# Minibinder substitutions against a UspA domain-containing protein from Poaceae

Target sequence: MDLATVPRPASEKVHLAVGDDAKQCWLTLRWALHFIPPQMLLVLVHIHRPTTPTVLGASVAASKLTEDHVRAHRISEKNVIEKNLKECLQMYKVQADILIIDKDDVVVGLGEVVKDQKVTTLVMGVKRRKHGWKSKTADALEKQADCLCNILYLHEGILVASSPSR

Starting binder: MFSEEEQKVFEGLPFAGNPEEKKVTEGYSEEFLKKMVETQMRVKKLFEELAKAKSTEERRRIMREIHKVVEENRKDYEKQ

Folding the sequences together gives this model.
Amino acid sequence: MDLATVPRPASEKVHLAVGDDAKQCWLTLRWALHFIPPQMLLVLVHIHRPTTPTVLGASVAASKLTEDHVRAHRISEKNVIEKNLKECLQMYKVQADILIIDKDDVVVGLGEVVKDQKVTTLVMGVKRRKHGWKSKTADALEKQADCLCNILYLHEGILVASSPSR
Amino acid sequence: MFSEEEQKVFEGLPFAGNPEEKKVTEGYSEEFLKKMVETQMRVKKLFEELAKAKSTEERRRIMREIHKVVEENRKDYEKQ
């Protein structure tokens, strides 16, 4: 399919949760490129914890931060993240939509995405633990996700576990 | 030795990449690598079936199969 002409029509979407780590993003995209058929629409999901602007050497200016300044900072951060994700997609020749959600808590943010977007397949990274594959985010999401969402867990770009099917 | 189809699946895994990716698999036995490639190949084929699924029930059946395939290999993977 020519990427320049028509977006991939998808009968089904696969949501890929990506964080701030460029290597993890690459490994997730590489996995999806090789294992998800091109007929499915990929959606990159990033939960961004907004930062507070910091003004060095301007103690009075810091006390004068306005709501407008904070809002502009958040928009700027989101634009940088979106640009970086688009560049990753272009570099690896992956066609995907991007969804960036501002939330302080990644579990809450992902849970809202799963509910609001009616996510049926979520792919996310996990870290190796002493006794298997555990993540506080994964455990909490499995409790929040309804029976329609299946979660696939990648470790270093390898599918190593999945949520139980319901 | 991998078949042609298994080799294509292997090339989609991090083992074939740069030296940093090879560190991920350092210490894996050849038997385990072959089992992992076979597992990933089965999952890939199930995703191809998922893309063709025409009903919610068919989709759920395929996702149950994917889960079963992944769980068969999970304990071996955790030991590595």

All structures and binding changes described here are a computational model's predictions, not experimental observations.

## The target's F35 and its strand around L159

The first candidate combined Q40I and K44R in binder helix 3 with Y77L in helix 4, and ranked lower than the starting design. I40 still lay against target F35, but could not make glutamine's hydrogen bond to the target L159 backbone. L77 kept target W133 and V160 while losing I158 and a backbone hydrogen bond to R128. R44 largely reproduced lysine's contacts. The losses at 40 and 77 may both have contributed.

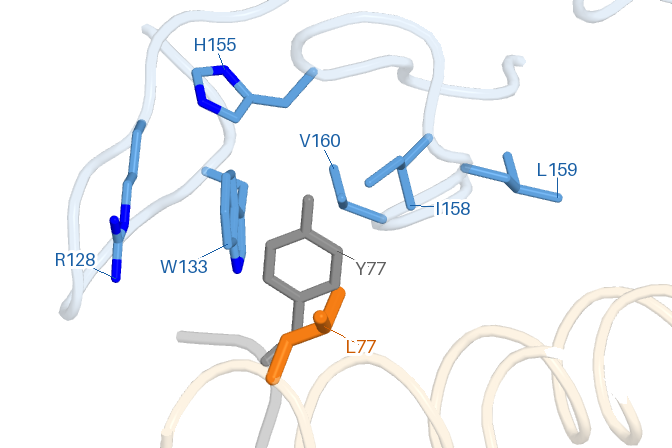
Y77L near target R128, W133, I158 and V160, with the old side chain gray, the new one orange and target residues blue. Dashes in these pictures mark polar contacts in a single prediction; the text follows the consensus of the predictions, so the two can differ.

## The edges of the interface

V24R, in binder helix 2, left the ranking about the same. Valine had rested against target E156, and arginine added a salt bridge to it. The new charge also sat near target K23, which may have offset the attraction.

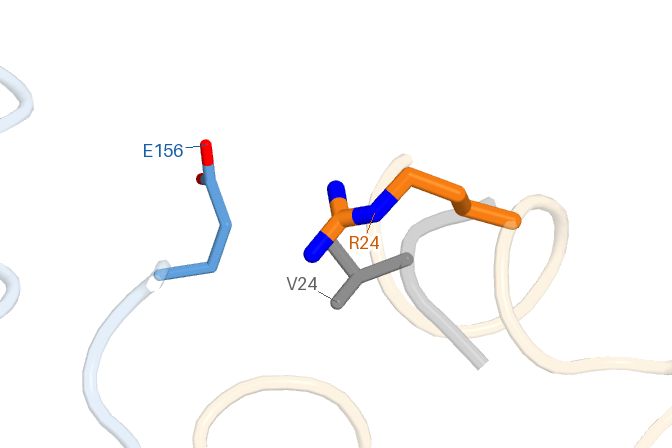
V24R beside target E156.

With R64T in helix 4, the candidate was level with the parent sequence, still the starting design. Threonine hydrogen-bonded to target S165, which arginine had only grazed. An exposed hydrogen bond may add little when water can serve equally well.

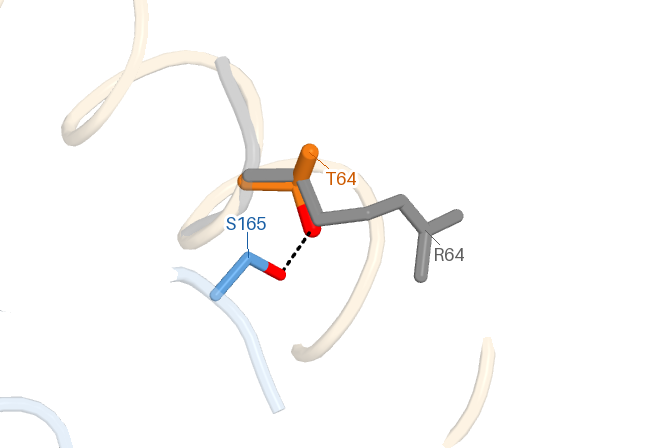
R64T beside target S165.

F15Y, in the loop after binder helix 1, also made no appreciable difference. Phenylalanine had packed against target I158, whereas the more polar tyrosine only brushed target K23, L27 and R30. Binder L13 lost target F35 too, so neither contact seemed essential here.

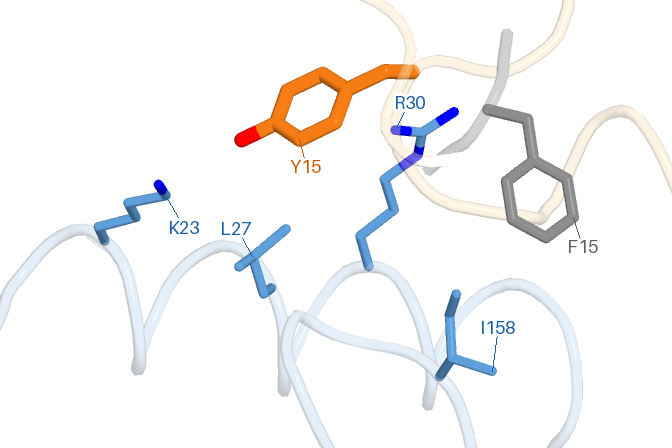
F15Y with target K23, L27, R30 and I158.

Shortening an acid in helix 4 with E78D gave a comparable rank. Glutamate had reached target G132 and W133, while aspartate made only slight contact with G132. That loop packing apparently counted for little.

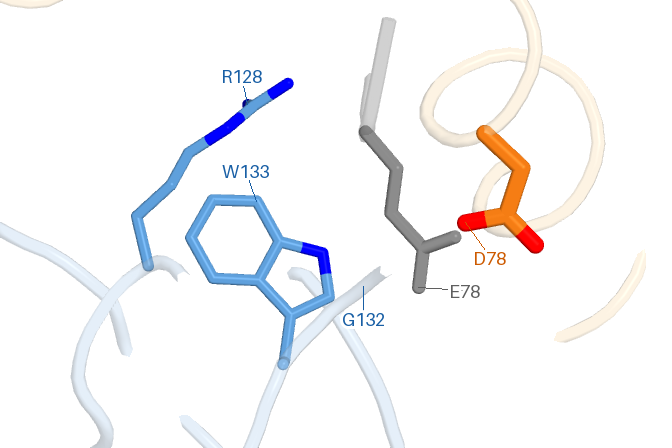
E78D near target R128, G132 and W133.

A candidate carrying E21Q, Q40M and R59H, in helices 2, 3 and 4 respectively, ranked alongside the parent sequence. Q21 gave up the salt bridge to target R30, and H59 replaced the one to target E12 with a hydrogen bond and packing on E12 and T120. M40 lost the hydrogen bond to target L159 but, unlike isoleucine, packed against both L159 and F35. Added packing may have balanced the polar losses. None of these substitutions was kept.

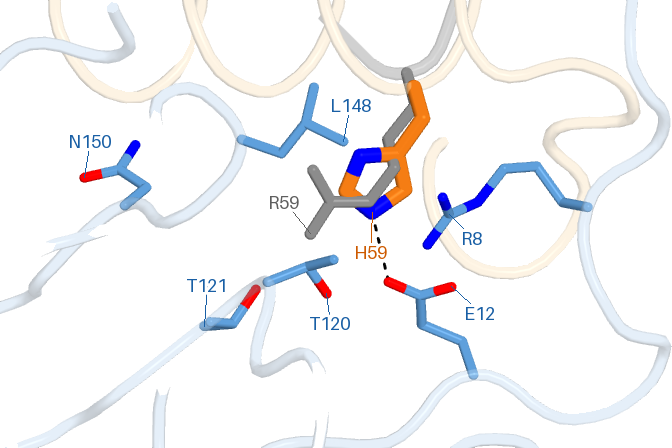
R59H among target residues including E12, T120 and N150.

## Binder helix 3 and the target's aromatic residues

F10Y in helix 1, together with M36A and Q40H in helix 3, produced a candidate that ranked higher and became the parent sequence. H40 preserved the hydrogen bond to the target L159 backbone, added one to W31, and packed against F35, I158 and L159. A ring that is both flat and polar plausibly suited this mix of nonpolar side chains and available backbone. A36 gave up methionine's contact with target I158, and position 10 had no lasting contact before or after. Histidine offered the clearest explanation, but was never tested alone.

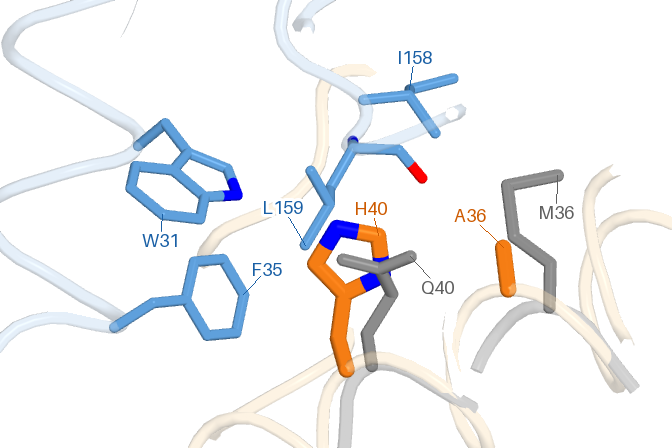
Q40H and M36A with target W31, F35, I158 and L159.

## The flanks at target E156, N150, R30 and M40

V24R returned alongside M63T in helix 4, and the pair was superior by the score. Both were carried forward. R24 again formed a salt bridge with target E156 while lying near K23, and the smaller T63 packed on target N150 as methionine had. Since V24R alone had been neutral on the earlier background, the gain could have come from T63, from the pairing, or from the changed surroundings.

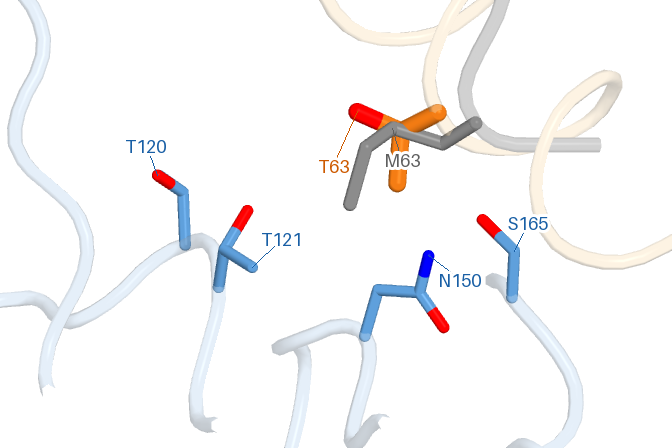
M63T with target T120, T121, N150 and S165.

The combination of G12R at the end of helix 1, E21D and R59Q ranked lower. R12 contacted target H34 but lost glycine's backbone hydrogen bond to target R30. D21 exchanged a hydrogen bond to target W26 for a salt bridge with R30, and binder R24 now lay near that same positive residue. Q59 traded the salt bridge with target E12 for a hydrogen bond to S11. Any of these exchanges could have been costly.

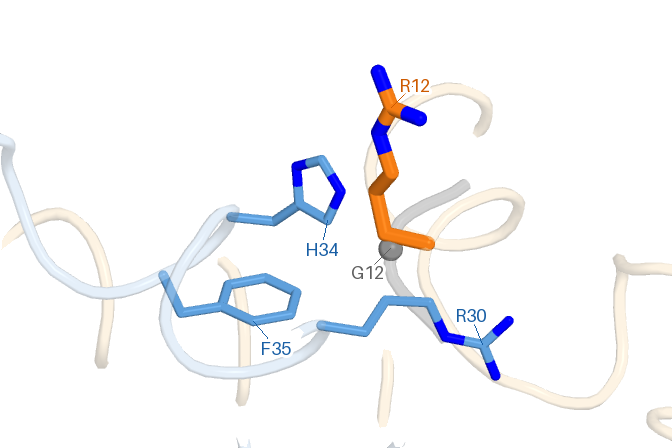
G12R near target R30, H34 and F35.

A51Y in helix 3, with R60Y and R64Q in helix 4, brought no real change in rank. Y51 extended alanine's contact with target M40 to E12 and Q39, but binder F47 and L50 lost M40, and binder R59 lost its salt bridge. The large ring seemed to redistribute contacts more than add them. Y60 remained peripheral, and Q64 hydrogen-bonded to the target S165 backbone.

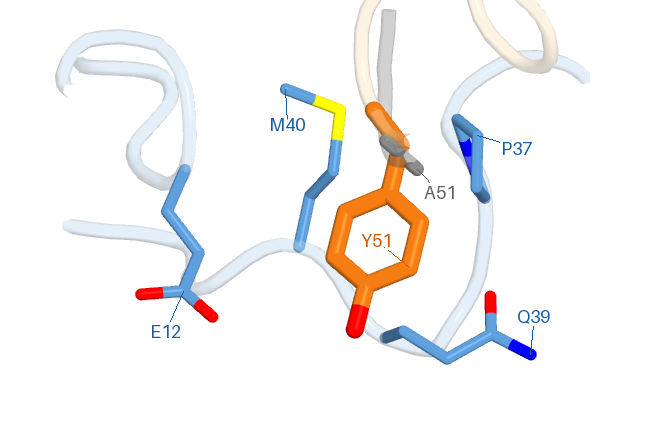
A51Y with target E12, P37, Q39 and M40.

G12T, Y28V and R64N together were inferior by the score. T12 retained the backbone hydrogen bond to target R30 and added packing on H34, while N64 hydrogen-bonded to target S165. The conspicuous loss was in the binder loop after helix 2: Y28 had packed on target W133 and I158 and hydrogen-bonded to H155, and valine reached none of them. That loss was a likely cause, although replacing the flexible glycine could also have mattered.

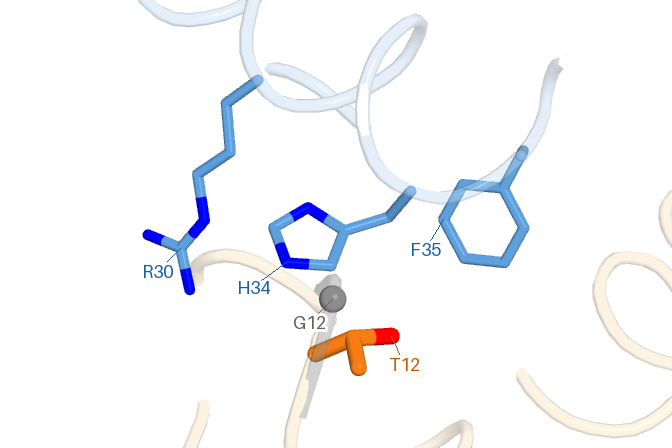
G12T near target R30, H34 and F35.

Tested alone, E21D ranked below the parent sequence. Once again the hydrogen bond to target W26 gave way to a salt bridge with target R30, and binder R24 ended up close to R30. The shorter acid may have drawn the two positive charges together. The salt bridge itself was unlikely to be the problem, since glutamate had also made it in the starting design. This substitution could account for at least part of the drop in the earlier candidate containing it.

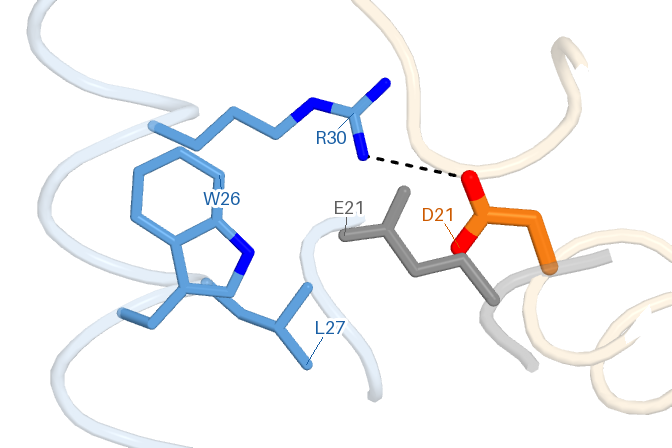
E21D with target W26, L27 and R30.

## The target's strand from I158 to S162, and P37

Pairing F15D with E71N in helix 4 lowered the rank. N71 gained a hydrogen bond to the target S162 backbone, where glutamate had made little contact. D15 lost the packing on target I158, and binder E20 lost a salt bridge to target K23. Because F15Y had shed the I158 contact without penalty, removing the aromatic ring or introducing a charge seemed a better explanation, though F15D was not isolated.

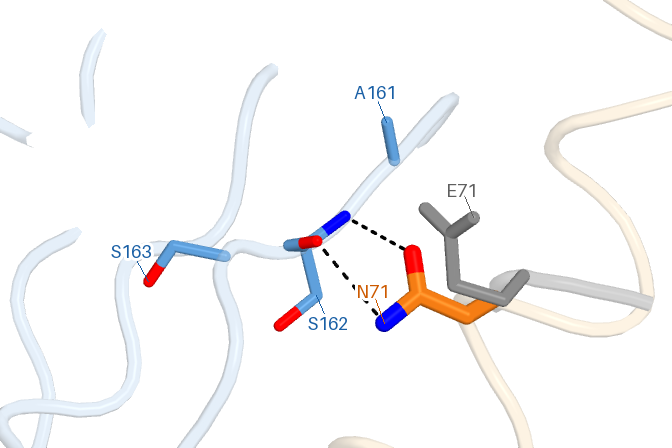
E71N beside target A161, S162 and S163.

E48Q, in helix 3, was essentially tied with the parent sequence. Both side chains only skimmed target P37, consistent with the charge having little role there. Binder E71 picked up a hydrogen bond to the target S162 backbone, with no evident benefit.

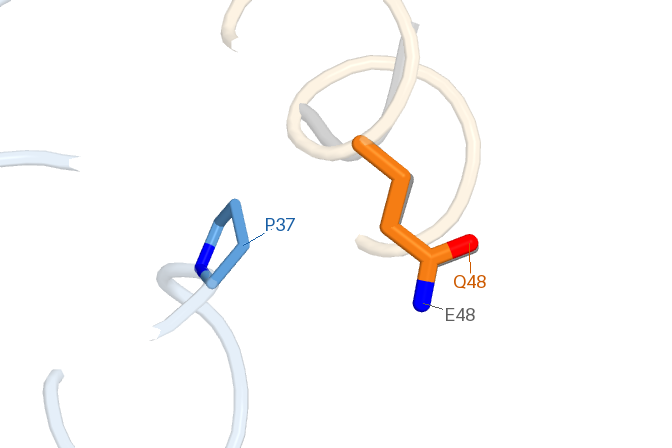
E48Q beside target P37.

The rank also held steady for A51S with V70A. S51 kept the contact with target M40. In helix 4, A70 retained target L159 but lost A161 and S162, while binder H67 and E71 gained hydrogen bonds with S162. These may have compensated for the smaller side chain. The parent sequence stayed as it was.

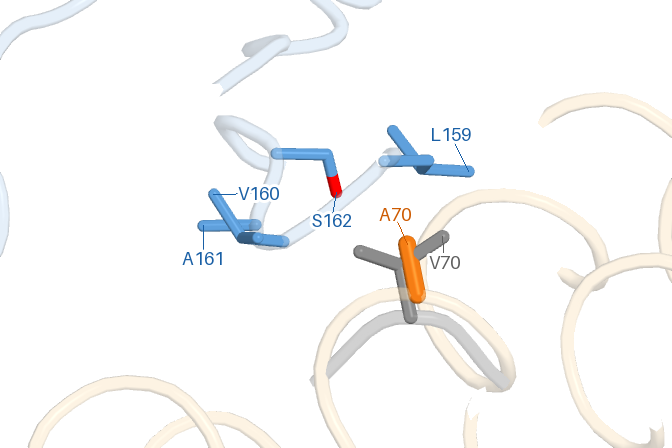
V70A against target L159, V160, A161 and S162.

## Binder helix 1 and the charged margins

The single substitution V9A, in helix 1, ranked higher and joined the parent sequence. Valine had packed against target F35, which alanine hardly reached. Binder E71 gained its hydrogen bond to target S162, but that had also appeared in neutral candidates, and H40 lost its bond to target W31. The contacts did not explain the gain. Alanine's stronger preference for helices, or relief of crowding, might have helped.

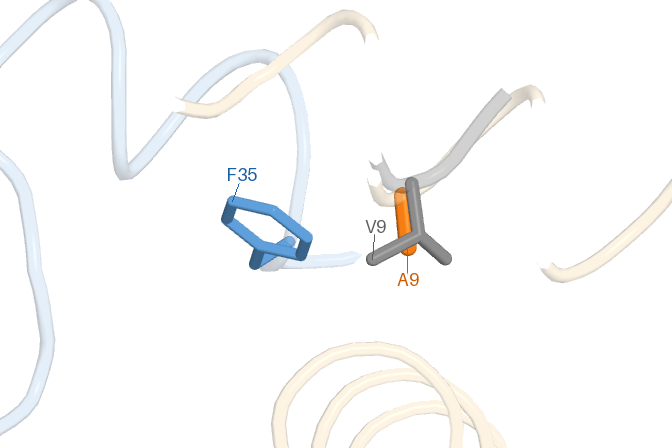
V9A beside target F35.

E20D in helix 2, combined with R59K, ranked far lower. E20 had only a marginal contact with target K23 in this parent sequence, and D20 had no persistent contact. K59 preserved the salt bridge to target E12. Such modest contact changes did not account for so large a fall. Aspartate is less favorable in helices, but neither substitution could be singled out.

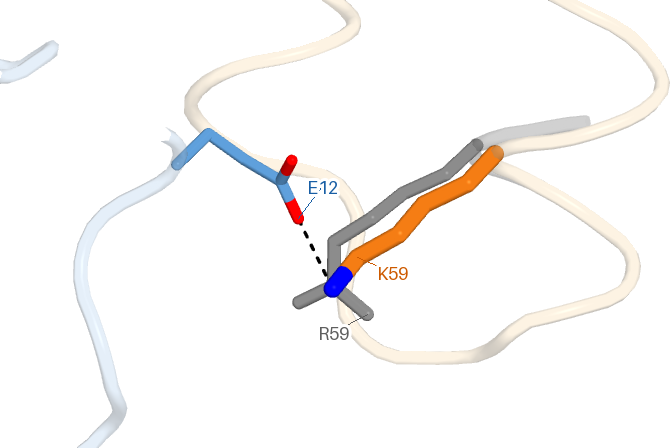
R59K beside target E12.

R24L with R59E ranked about level with the parent sequence and was not adopted. L24 replaced the salt bridge to target E156 with packing on L27 and E156. E59 put a negative charge next to target E12, while binder E11, G12 and L13 gained backbone hydrogen bonds to target R30. Gains may have masked losses, but neither arginine's salt bridge appeared indispensable.

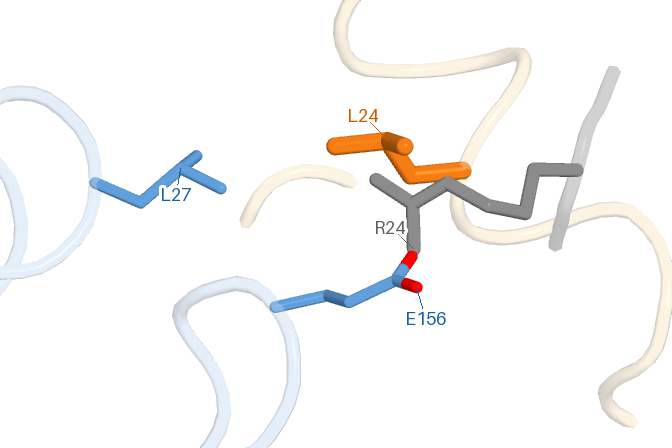
R24L with target L27 and E156.

## What the target favors

The best design carried V9A, F10Y, V24R, M36A, Q40H and M63T. It ranked far higher than the start, and its interface was predicted with confidence.

Final binder: MFSEEEQKAYEGLPFAGNPEEKKRTEGYSEEFLKKAVETHMRVKKLFEELAKAKSTEERRRITREIHKVVEENRKDYEKQ

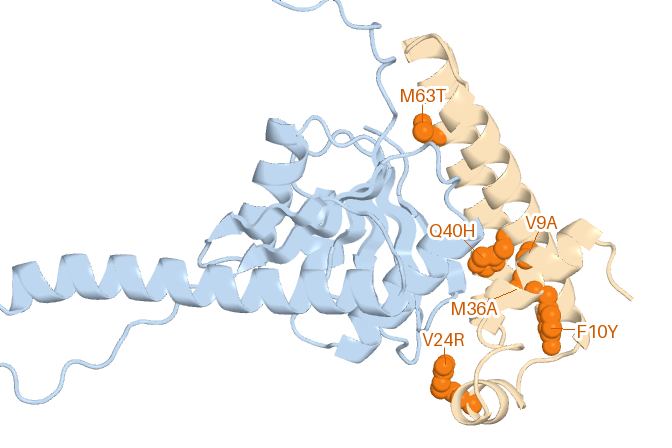
The final complex, with the target pale blue, the binder pale orange and side chains that differ from the start as orange spheres.

The predictions favored broad coverage of the target's nonpolar surface around F35 and the strand from I158 to A161. At binder position 40, they favored histidine, which combined packing with a hydrogen bond to the target L159 backbone. Binder L13, P14, F15, V43, V70 and Y77 covered the same surface. F47, L50 and A51 occupied the patch around target M40, and H67 hydrogen-bonded to target S162. Several of these positions were never varied, so their importance rested on modelled contacts alone.

Single substitutions supported a small alanine at binder position 9 and glutamate over aspartate at 21, facing target W26 and R30. Evidence from combinations supported keeping aromatic residues at 15, 28 and 77, glycine at 12 and threonine at 63. Positions 48, 64 and 78 tolerated other polar side chains, and 24 accepted arginine or a nonpolar residue.

The predictions argued against E21D and the E20D and R59K pair, and more tentatively against isoleucine at 40 or an acid at 15. An extra salt bridge or hydrogen bond at the margin was not, on its own, a reliable route to stronger predicted binding.